# Mutating a nanobody against a Bacteroidota UPF0102 protein

The target was the UPF0102 protein SAMN05660236_3067 from Bacteroidota.

Target sequence: MLTKYDHVVDKITIGKKGEQLAANFLMKKGFEIVMRNYRFKHAEIDLIIRRDDWLIFVEVKARSSTDFGEPEEFVDARKVNKMYEAAEEYIYATDWQGHIRFDIVSVKLGGEPVIEIFEDAIN

Starting nanobody, numbered sequentially rather than by an antibody scheme: QWQLVESGGGLVQAGGSLRLSCTASGFTLDGFSVGWYRQTAGNEREWVAFIEEDDNLDYADSVKGRFTISRDNAKNTVYLQMNSLKPEDTAVYYCAAYSFSENRQSWGQGTPVTVSS

The two are predicted to dock like this:
Amino acid sequence: MLTKYDHVVDKITIGKKGEQLAANFLMKKGFEIVMRNYRFKHAEIDLIIRRDDWLIFVEVKARSSTDFGEPEEFVDARKVNKMYEAAEEYIYATDWQGHIRFDIVSVKLGGEPVIEIFEDAIN
Amino acid sequence: QWQLVESGGGLVQAGGSLRLSCTASGFTLDGFSVGWYRQTAGNEREWVAFIEEDDNLDYADSVKGRFTISRDNAKNTVYLQMNSLKPEDTAVYYCAAYSFSENRQSWGQGTPVTVSS
């Protein structure tokens, strides 16, 4: 029998699985996973990844295959502003001199997971 | 503390075979996802093969059918068996391991492979 606790655990498990699948997919694409769940003040960045001269700040959007409705491909303006603040701190702390980008990785869970990168999609 | 060491690289004739090893020290690879990558001078690192924490496998199109990745937890090692080698496979080969639960990634130092025609 499913309980309220089981429903909360299922949602947490879906989010963790989505982030794990996104990280594995990005590693296959040749990115280094530099940081997961980077926090600065009131902001959290799901993944920070790097390849050559690119440092990329990633928001992971995970959904189960039974969730209907339009996927949220964009991040609201308040979250975007917080992400920029956290990204600026990371760039300063590491003295990054290369290019930067903010991406969304969409993960649709289910029988065959569908993973998509939306480059430069956060504004 | 955590280290990955690649070995098994070298010089081989086209059409030949090599087996690369990625051995962990300071931690166990059981439950880690592990990838093999290669890089030539002046180029971006290219993904080659991947074994997930649950042993699902995936390969780049350029090596599919020629390379095989495998895990031996008793030896704390992930292998890349490279068959039917071509001069285009010449590169420095790196392994990387990732643990989602420990939020940690480690890279090896690389092992050079040269395939002569």

All structures and outcomes below are computational predictions, and none was measured in the lab.

## Gln105Trp

The first candidate, Gln105Trp in CDR3, underperformed the starting design in silico. The glutamine had rested against target Glu32 and Ile33 and hydrogen-bonded to the Ile33 backbone. With tryptophan, the nanobody could not be placed reliably on the target. The large, rigid ring may have been hard to fit against this strand, and the starting design remained the baseline.

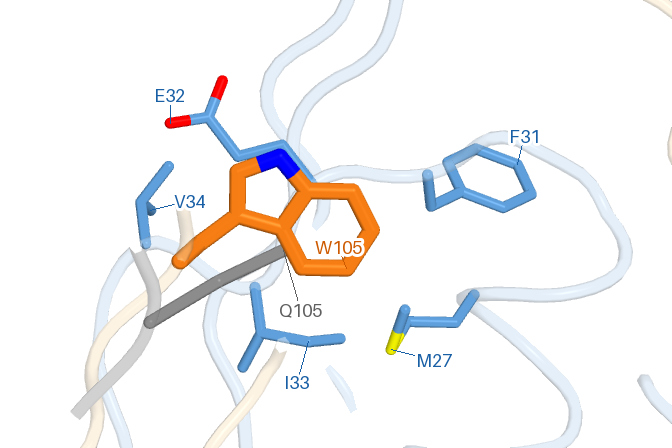
Gln105Trp near target Met27, Glu32 and Ile33, with the old side chain in gray, the new one in orange and target residues in blue. Each close-up shows one of several predicted models, with close polar atoms joined by dashes; the text goes by what most predictions agree on, which may be fewer bonds.

## Glu52Asp

Glu52Asp, in CDR2, was predicted to strengthen binding. Glutamate had formed a salt bridge with target Lys28, whereas aspartate, one methylene shorter, only grazed target Asn24.

These contacts did not explain the gain. Binder Asp58 also paired with Lys28, so the bridge from position 52 may have been dispensable. The mutation was carried into the new baseline.

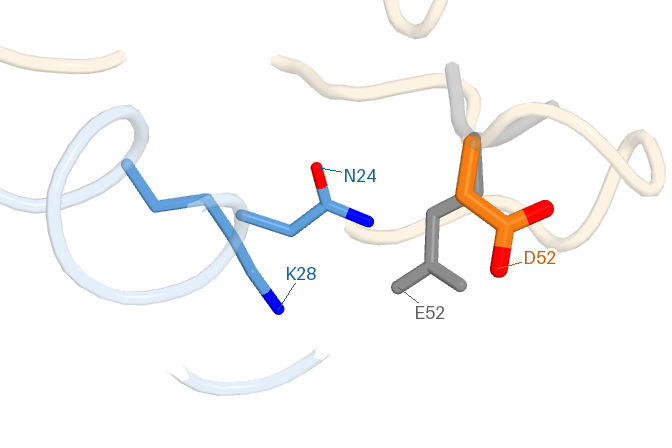
Glu52Asp with target Asn24 and Lys28.

## Phe100Asn

With Phe100Asn in CDR3, predicted binding weakened sharply, and the mutation was dropped. The phenylalanine had lain against target Glu19, Gln20 and Arg36, while its backbone hydrogen-bonded to Arg36. The asparagine candidate gave no dependable binding geometry.

Although those target residues are polar, their side chains have hydrocarbon stretches on which a ring can rest. A small amide probably could not cover that surface.

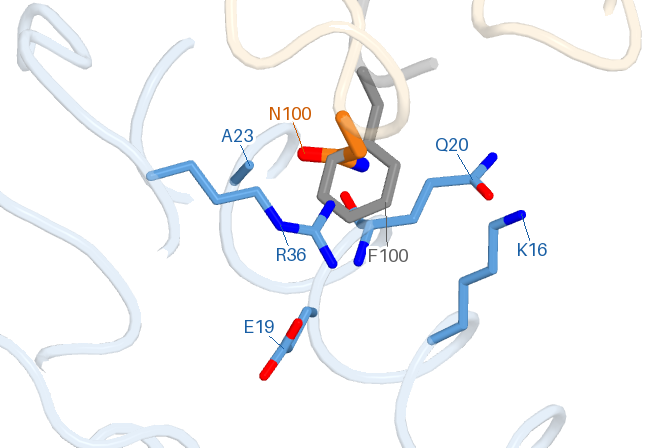
Phe100Asn among target Glu19, Gln20, Ala23 and Arg36.

## Phe50Glu

The CDR2 mutation Phe50Glu underperformed the baseline by a wide margin in silico. Binder Phe50 had covered Asn24, Met27 and Lys28 on the target helix, and no convincing complex emerged with glutamate. A nearby lysine can make an acid look attractive, but this swap likely removed useful nonpolar packing and put a charge beside Met27. Phe50 stayed.

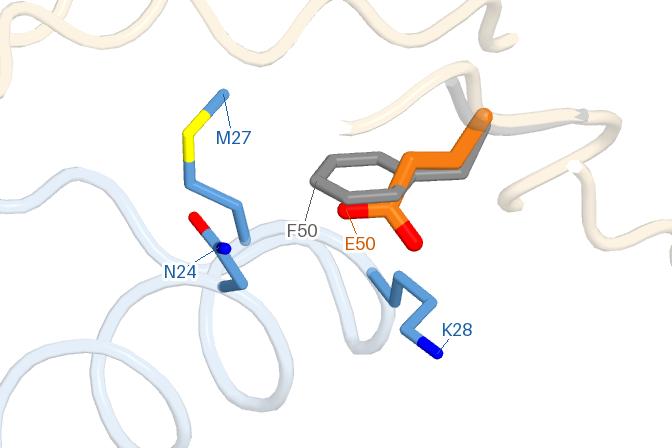
Phe50Glu laid onto the earlier design's pose, beside target Asn24, Met27 and Lys28.

## Phe50Tyr

Phe50Tyr, at the same position, was predicted to weaken binding greatly and was not kept. Tyrosine preserved the ring that had met target Asn24, Met27 and Lys28, yet the nanobody's placement became uncertain. Aromatic character alone was evidently not enough. The added hydroxyl may have lacked room, or been buried without a hydrogen-bond partner.

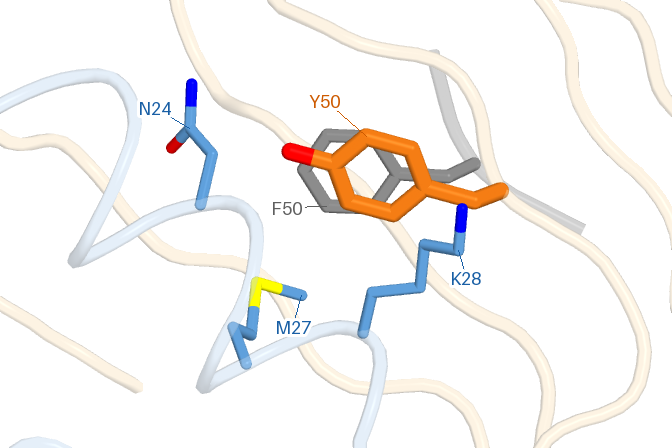
Phe50Tyr beside target Asn24, Met27 and Lys28.

## Gln105Met

The candidate carrying Gln105Met in CDR3 far outperformed the baseline in silico. In that baseline, glutamine had touched target Ile33 and hydrogen-bonded to its backbone. Methionine gave up the bond but nestled against target Met27, Glu32 and Ile33.

A flexible, nonpolar chain plausibly suited the hydrophobic patch where helix met strand, adapting to it in a way tryptophan could not. Met105 joined Asp52 in the baseline.

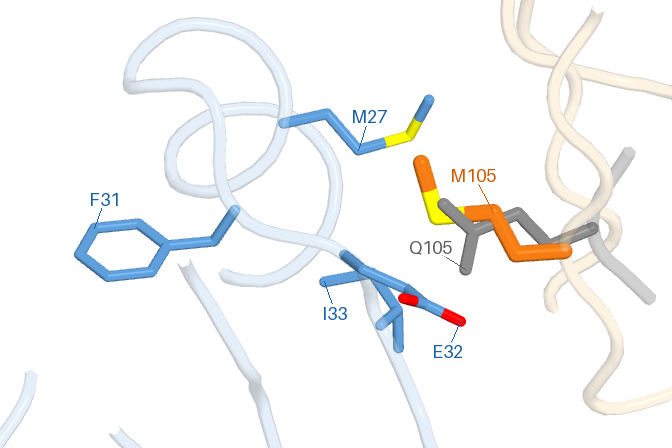
Gln105Met with target Met27, Phe31, Glu32 and Ile33.

## Asp58Ser

Asp58Ser, in CDR2, left predicted binding essentially unchanged. The aspartate's salt bridge to target Lys28 became a hydrogen bond from serine to the same lysine. A neutral polar partner seemed sufficient here, perhaps because much of a salt bridge's attraction is offset by the cost of taking water away from the charges. With nothing gained, the baseline kept Asp58.

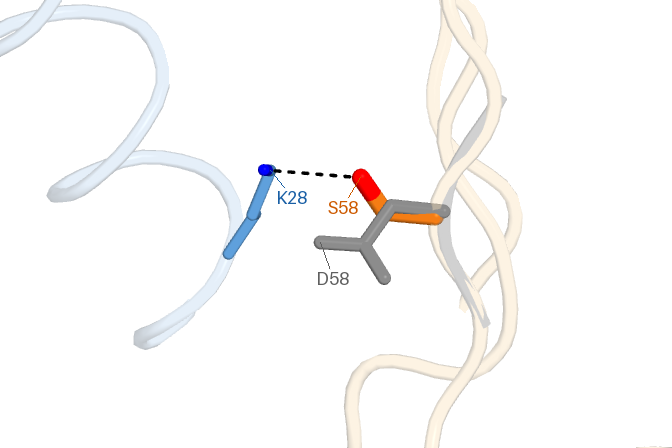
Asp58Ser next to target Lys28.

## Ala96Ile

At the base of CDR3, Ala96Ile substantially weakened predicted binding. Alanine and isoleucine each only brushed target Met27, so the extra bulk added no real packing, and binder Tyr98 lost its contact with target Ala23. The branched side chain may have crowded its neighbors, although the contacts did not account for so large a drop. Ala96 was retained.

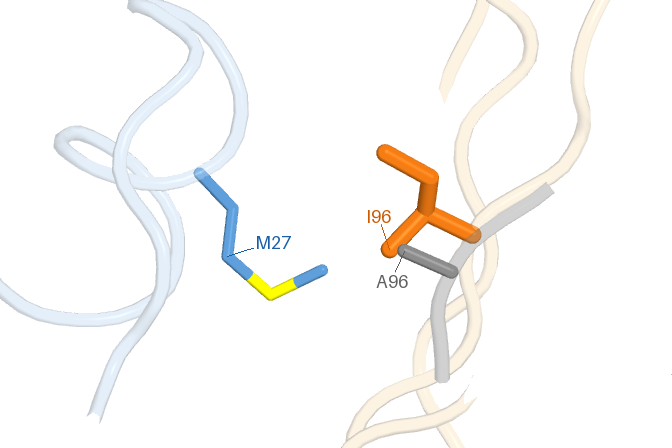
Ala96Ile near target Met27.

## Phe32Ala and Ser101Thr

Together, Phe32Ala in CDR1 and Ser101Thr in CDR3 outperformed the baseline in silico. Binder position 32 had no lasting contact with the target before or after, and threonine did not keep the serine's faint touch on target Arg36.

The interface changed elsewhere. Binder Tyr98 gained packing and a hydrogen bond with target Arg36 while leaving Ala23. Binder Phe100 traded target Glu19 for Ala23, and binder Glu53 lost its hydrogen bond to target Gln20. The benefit was probably indirect, arising as the loops settled differently, and could not be assigned to either mutation alone. Both entered the baseline.

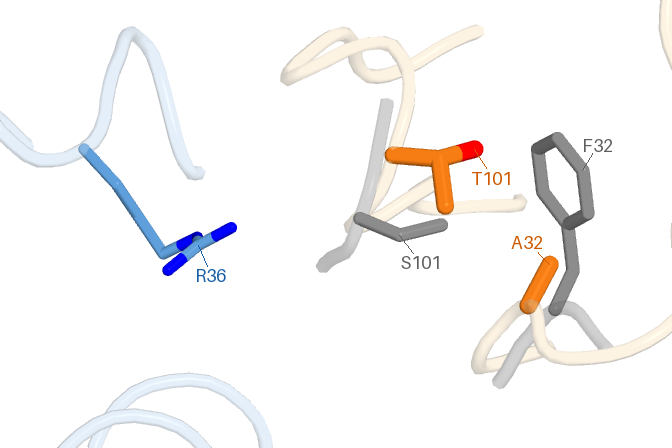
Ser101Thr and Phe32Ala, shown with target Arg36.

## Ser33His and Asp58Gln

Pairing Ser33His in CDR1 with Asp58Gln in CDR2 was predicted to weaken binding severely. The serine had hydrogen-bonded to target Asn24, and the aspartate had formed the salt bridge with target Lys28. The double mutant had no trustworthy bound arrangement.

Since position 58 had tolerated losing its charge, the bulkier histidine was a reasonable suspect. Glutamine is larger than serine, however, and neither mutation was tried alone. Both were discarded.

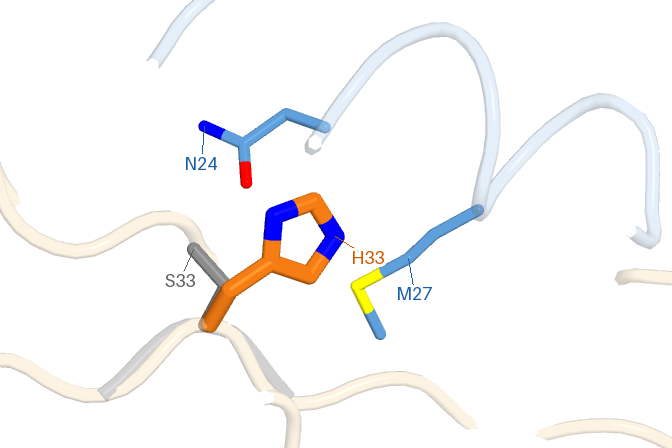
Ser33His laid onto the earlier design's pose, near target Asn24 and Met27.

## Met105Gln

Met105Gln, which restored the original CDR3 residue, heavily underperformed the baseline in silico. Glutamine recovered its hydrogen bond to the target Ile33 backbone and still reached Met27 and Glu32, but it lacked methionine's packing against Ile33. Binder Tyr98 also lost its hydrogen bond to target Arg36.

This supported the idea that nonpolar coverage of Met27 and Ile33 together was worth more than the backbone bond. Met105 stayed in place.

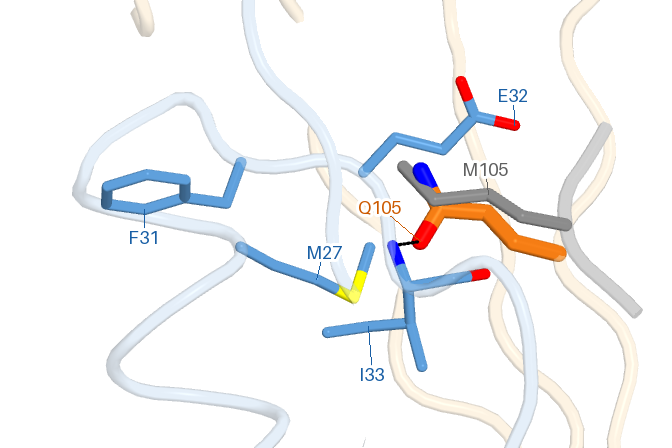
Met105Gln with target Met27, Phe31, Glu32 and Ile33.

## Asn103Thr

The CDR3 mutation Asn103Thr was predicted to weaken binding. Asparagine had leaned on target Met35 and Arg36 and hydrogen-bonded to the Arg36 backbone. Threonine made only a backbone-to-backbone hydrogen bond with Arg36, perhaps because its shorter, branched side chain could not lie along the strand in the same way.

Binder Tyr98 picked up target Ala23 and binder Trp107 met target Glu32, but these additions apparently did not compensate. The baseline kept Asn103.

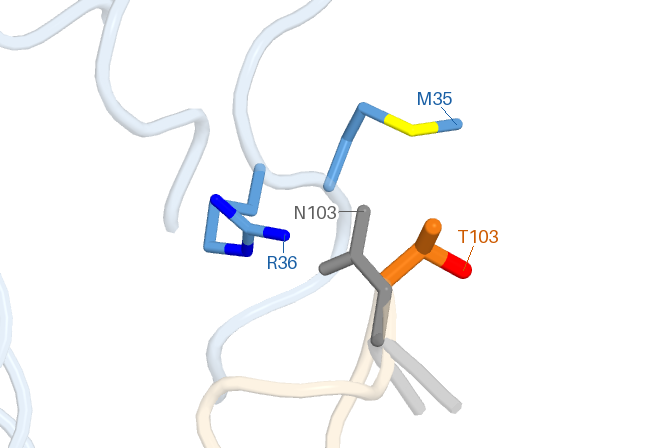
Asn103Thr beside target Met35 and Arg36.

## Phe50Val and Phe100Leu

A candidate combining Phe50Val in CDR2 with Phe100Leu in CDR3 greatly underperformed in silico. Valine kept contact with target Lys28 but no longer reached Asn24 or Met27. Leucine sat against target Gln20 and Asn24, without the phenylalanine's contacts to Ala23 and Arg36.

The whole nanobody shifted. Binder Tyr37 lost its hydrogen bond to the target Met27 backbone, and binder Trp47 and Asp58 came away from Lys28. In the new orientation, binder Glu44 touched target Trp96, while binder Arg45 formed a salt bridge with target Glu32 but approached the like-charged target Arg50.

Smaller hydrophobic residues seemed unable to hold the original orientation, though the share due to each mutation was unknown. Neither was carried forward.

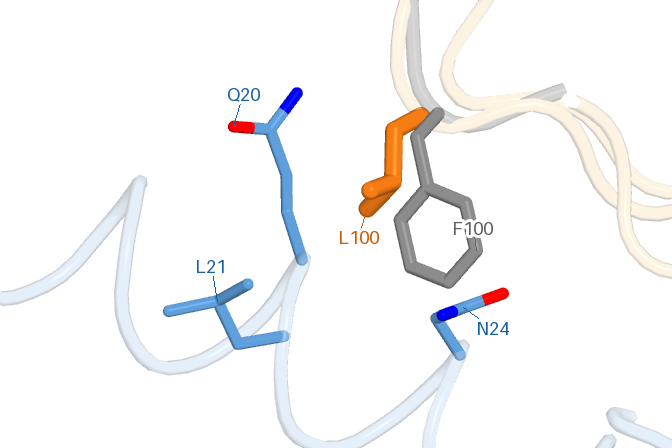
Phe100Leu with the old binder laid onto the new pose, near target Gln20, Leu21 and Asn24.

## Tyr98Asn

Predicted binding weakened markedly with Tyr98Asn in CDR3. Tyrosine had stretched across target Met27, Ile33 and Arg36 and hydrogen-bonded to Arg36. Asparagine kept the Met27 contact and a hydrogen bond to Arg36, but lost the remaining packing.

Nearby, binder Phe100 left target Ala23, and both it and binder Asn103 lost their hydrogen bonds with Arg36. The ring probably helped brace the loop as well as covering the target, and it remained in the baseline.

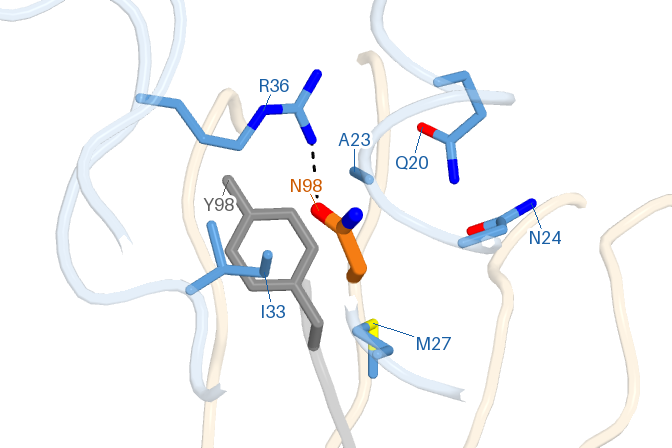
Tyr98Asn among target Ala23, Met27, Ile33 and Arg36.

## Met105Arg

Met105Arg in CDR3 underperformed by a large margin in silico and was set aside. Where methionine had settled against target Met27, Glu32 and Ile33, arginine yielded no well-defined complex. It could in principle have paired with Glu32, but bringing a charged group onto the neighboring hydrophobic surface likely cost more than that pairing could return.

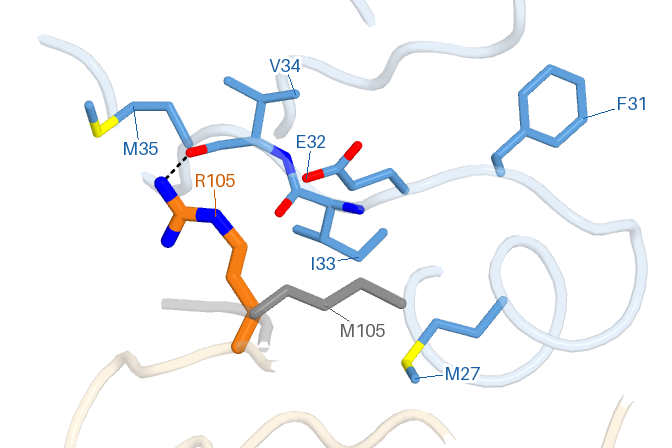
Met105Arg near target Met27, Glu32, Ile33 and Met35.

## Tyr98Ile

Tyr98Ile in CDR3 was predicted to weaken binding considerably. Isoleucine maintained contact with target Met27 and Ile33 but neither packed against Arg36 nor hydrogen-bonded to it. Binder Asn103 gained a hydrogen bond to Arg36 while losing contact with target Met35.

Asparagine at position 98 had preserved the hydrogen bond and isoleucine much of the nonpolar contact, yet neither sufficed. Tyrosine, which was retained, seemed to have the reach to supply both.

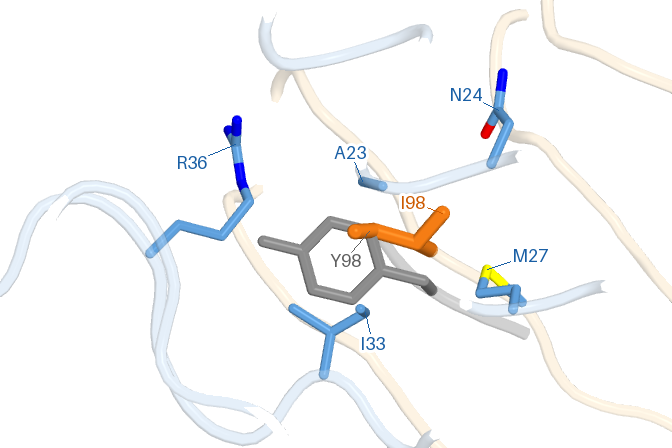
Tyr98Ile among target Ala23, Met27, Ile33 and Arg36.

## Ser33Glu

The CDR1 candidate Ser33Glu far underperformed the baseline in silico and was not adopted. Serine had hydrogen-bonded to target Asn24, whereas the glutamate version could not be positioned with any certainty. Together with the histidine result, this suggested limited room against the helix. The added charge could also have contributed, and histidine had only been tried alongside another mutation.

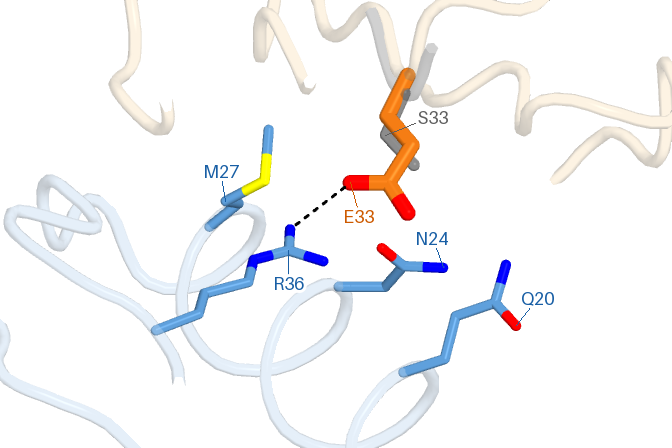
Ser33Glu near target Gln20, Asn24, Met27 and Arg36.

## The resulting design: Phe32Ala, Glu52Asp, Ser101Thr and Gln105Met

The best design carried these four mutations and far outperformed the starting nanobody in silico, although its interface was predicted with only moderate confidence.

Final sequence: QWQLVESGGGLVQAGGSLRLSCTASGFTLDGASVGWYRQTAGNEREWVAFIDEDDNLDYADSVKGRFTISRDNAKNTVYLQMNSLKPEDTAVYYCAAYSFTENRMSWGQGTPVTVSS

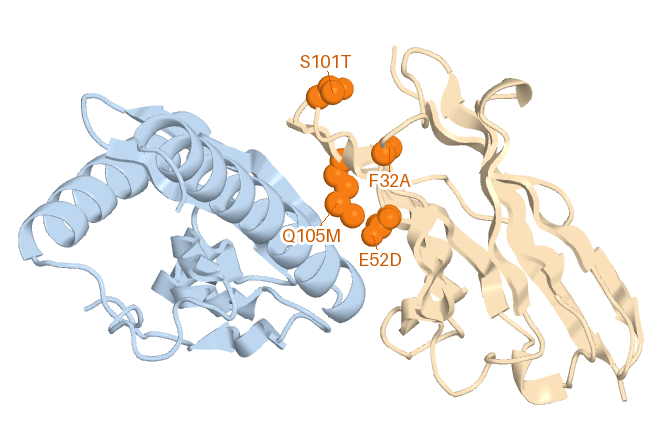
The whole final complex, with the target in pale blue, the binder in pale orange and the side chains that differ from the start as orange spheres.

## What this target wants from a binder

The predictions favored a binder that covered the target helix from Gln20 to Lys28 and the strand from Glu32 to Arg36. The main packing came from four binder positions: a plain phenyl ring at 50 against the helix, a tyrosine at 98 reaching from Met27 and Ile33 to Arg36, a phenylalanine at 100 across Gln20, Ala23 and Arg36, and a flexible, nonpolar methionine at 105 over Met27 and Ile33.

Around that core, they favored a small serine at binder position 33 to bond with target Asn24, and an asparagine at 103 along target Met35 and Arg36. Salt bridges to target Lys28 seemed less important, since binder position 58 accepted serine and position 52 did better with the shorter aspartate. Binder Tyr37, Trp47 and Glu53 also contacted the helix, and binder Asp54 paired with target Lys17, but none of these was mutated, so their importance remained unknown.

The predictions argued against shrinking the rings at binder positions 50, 98 and 100, adding a hydroxyl or negative charge at 50, enlarging the residues at 33 or 96, and placing glutamine, arginine or tryptophan at 105.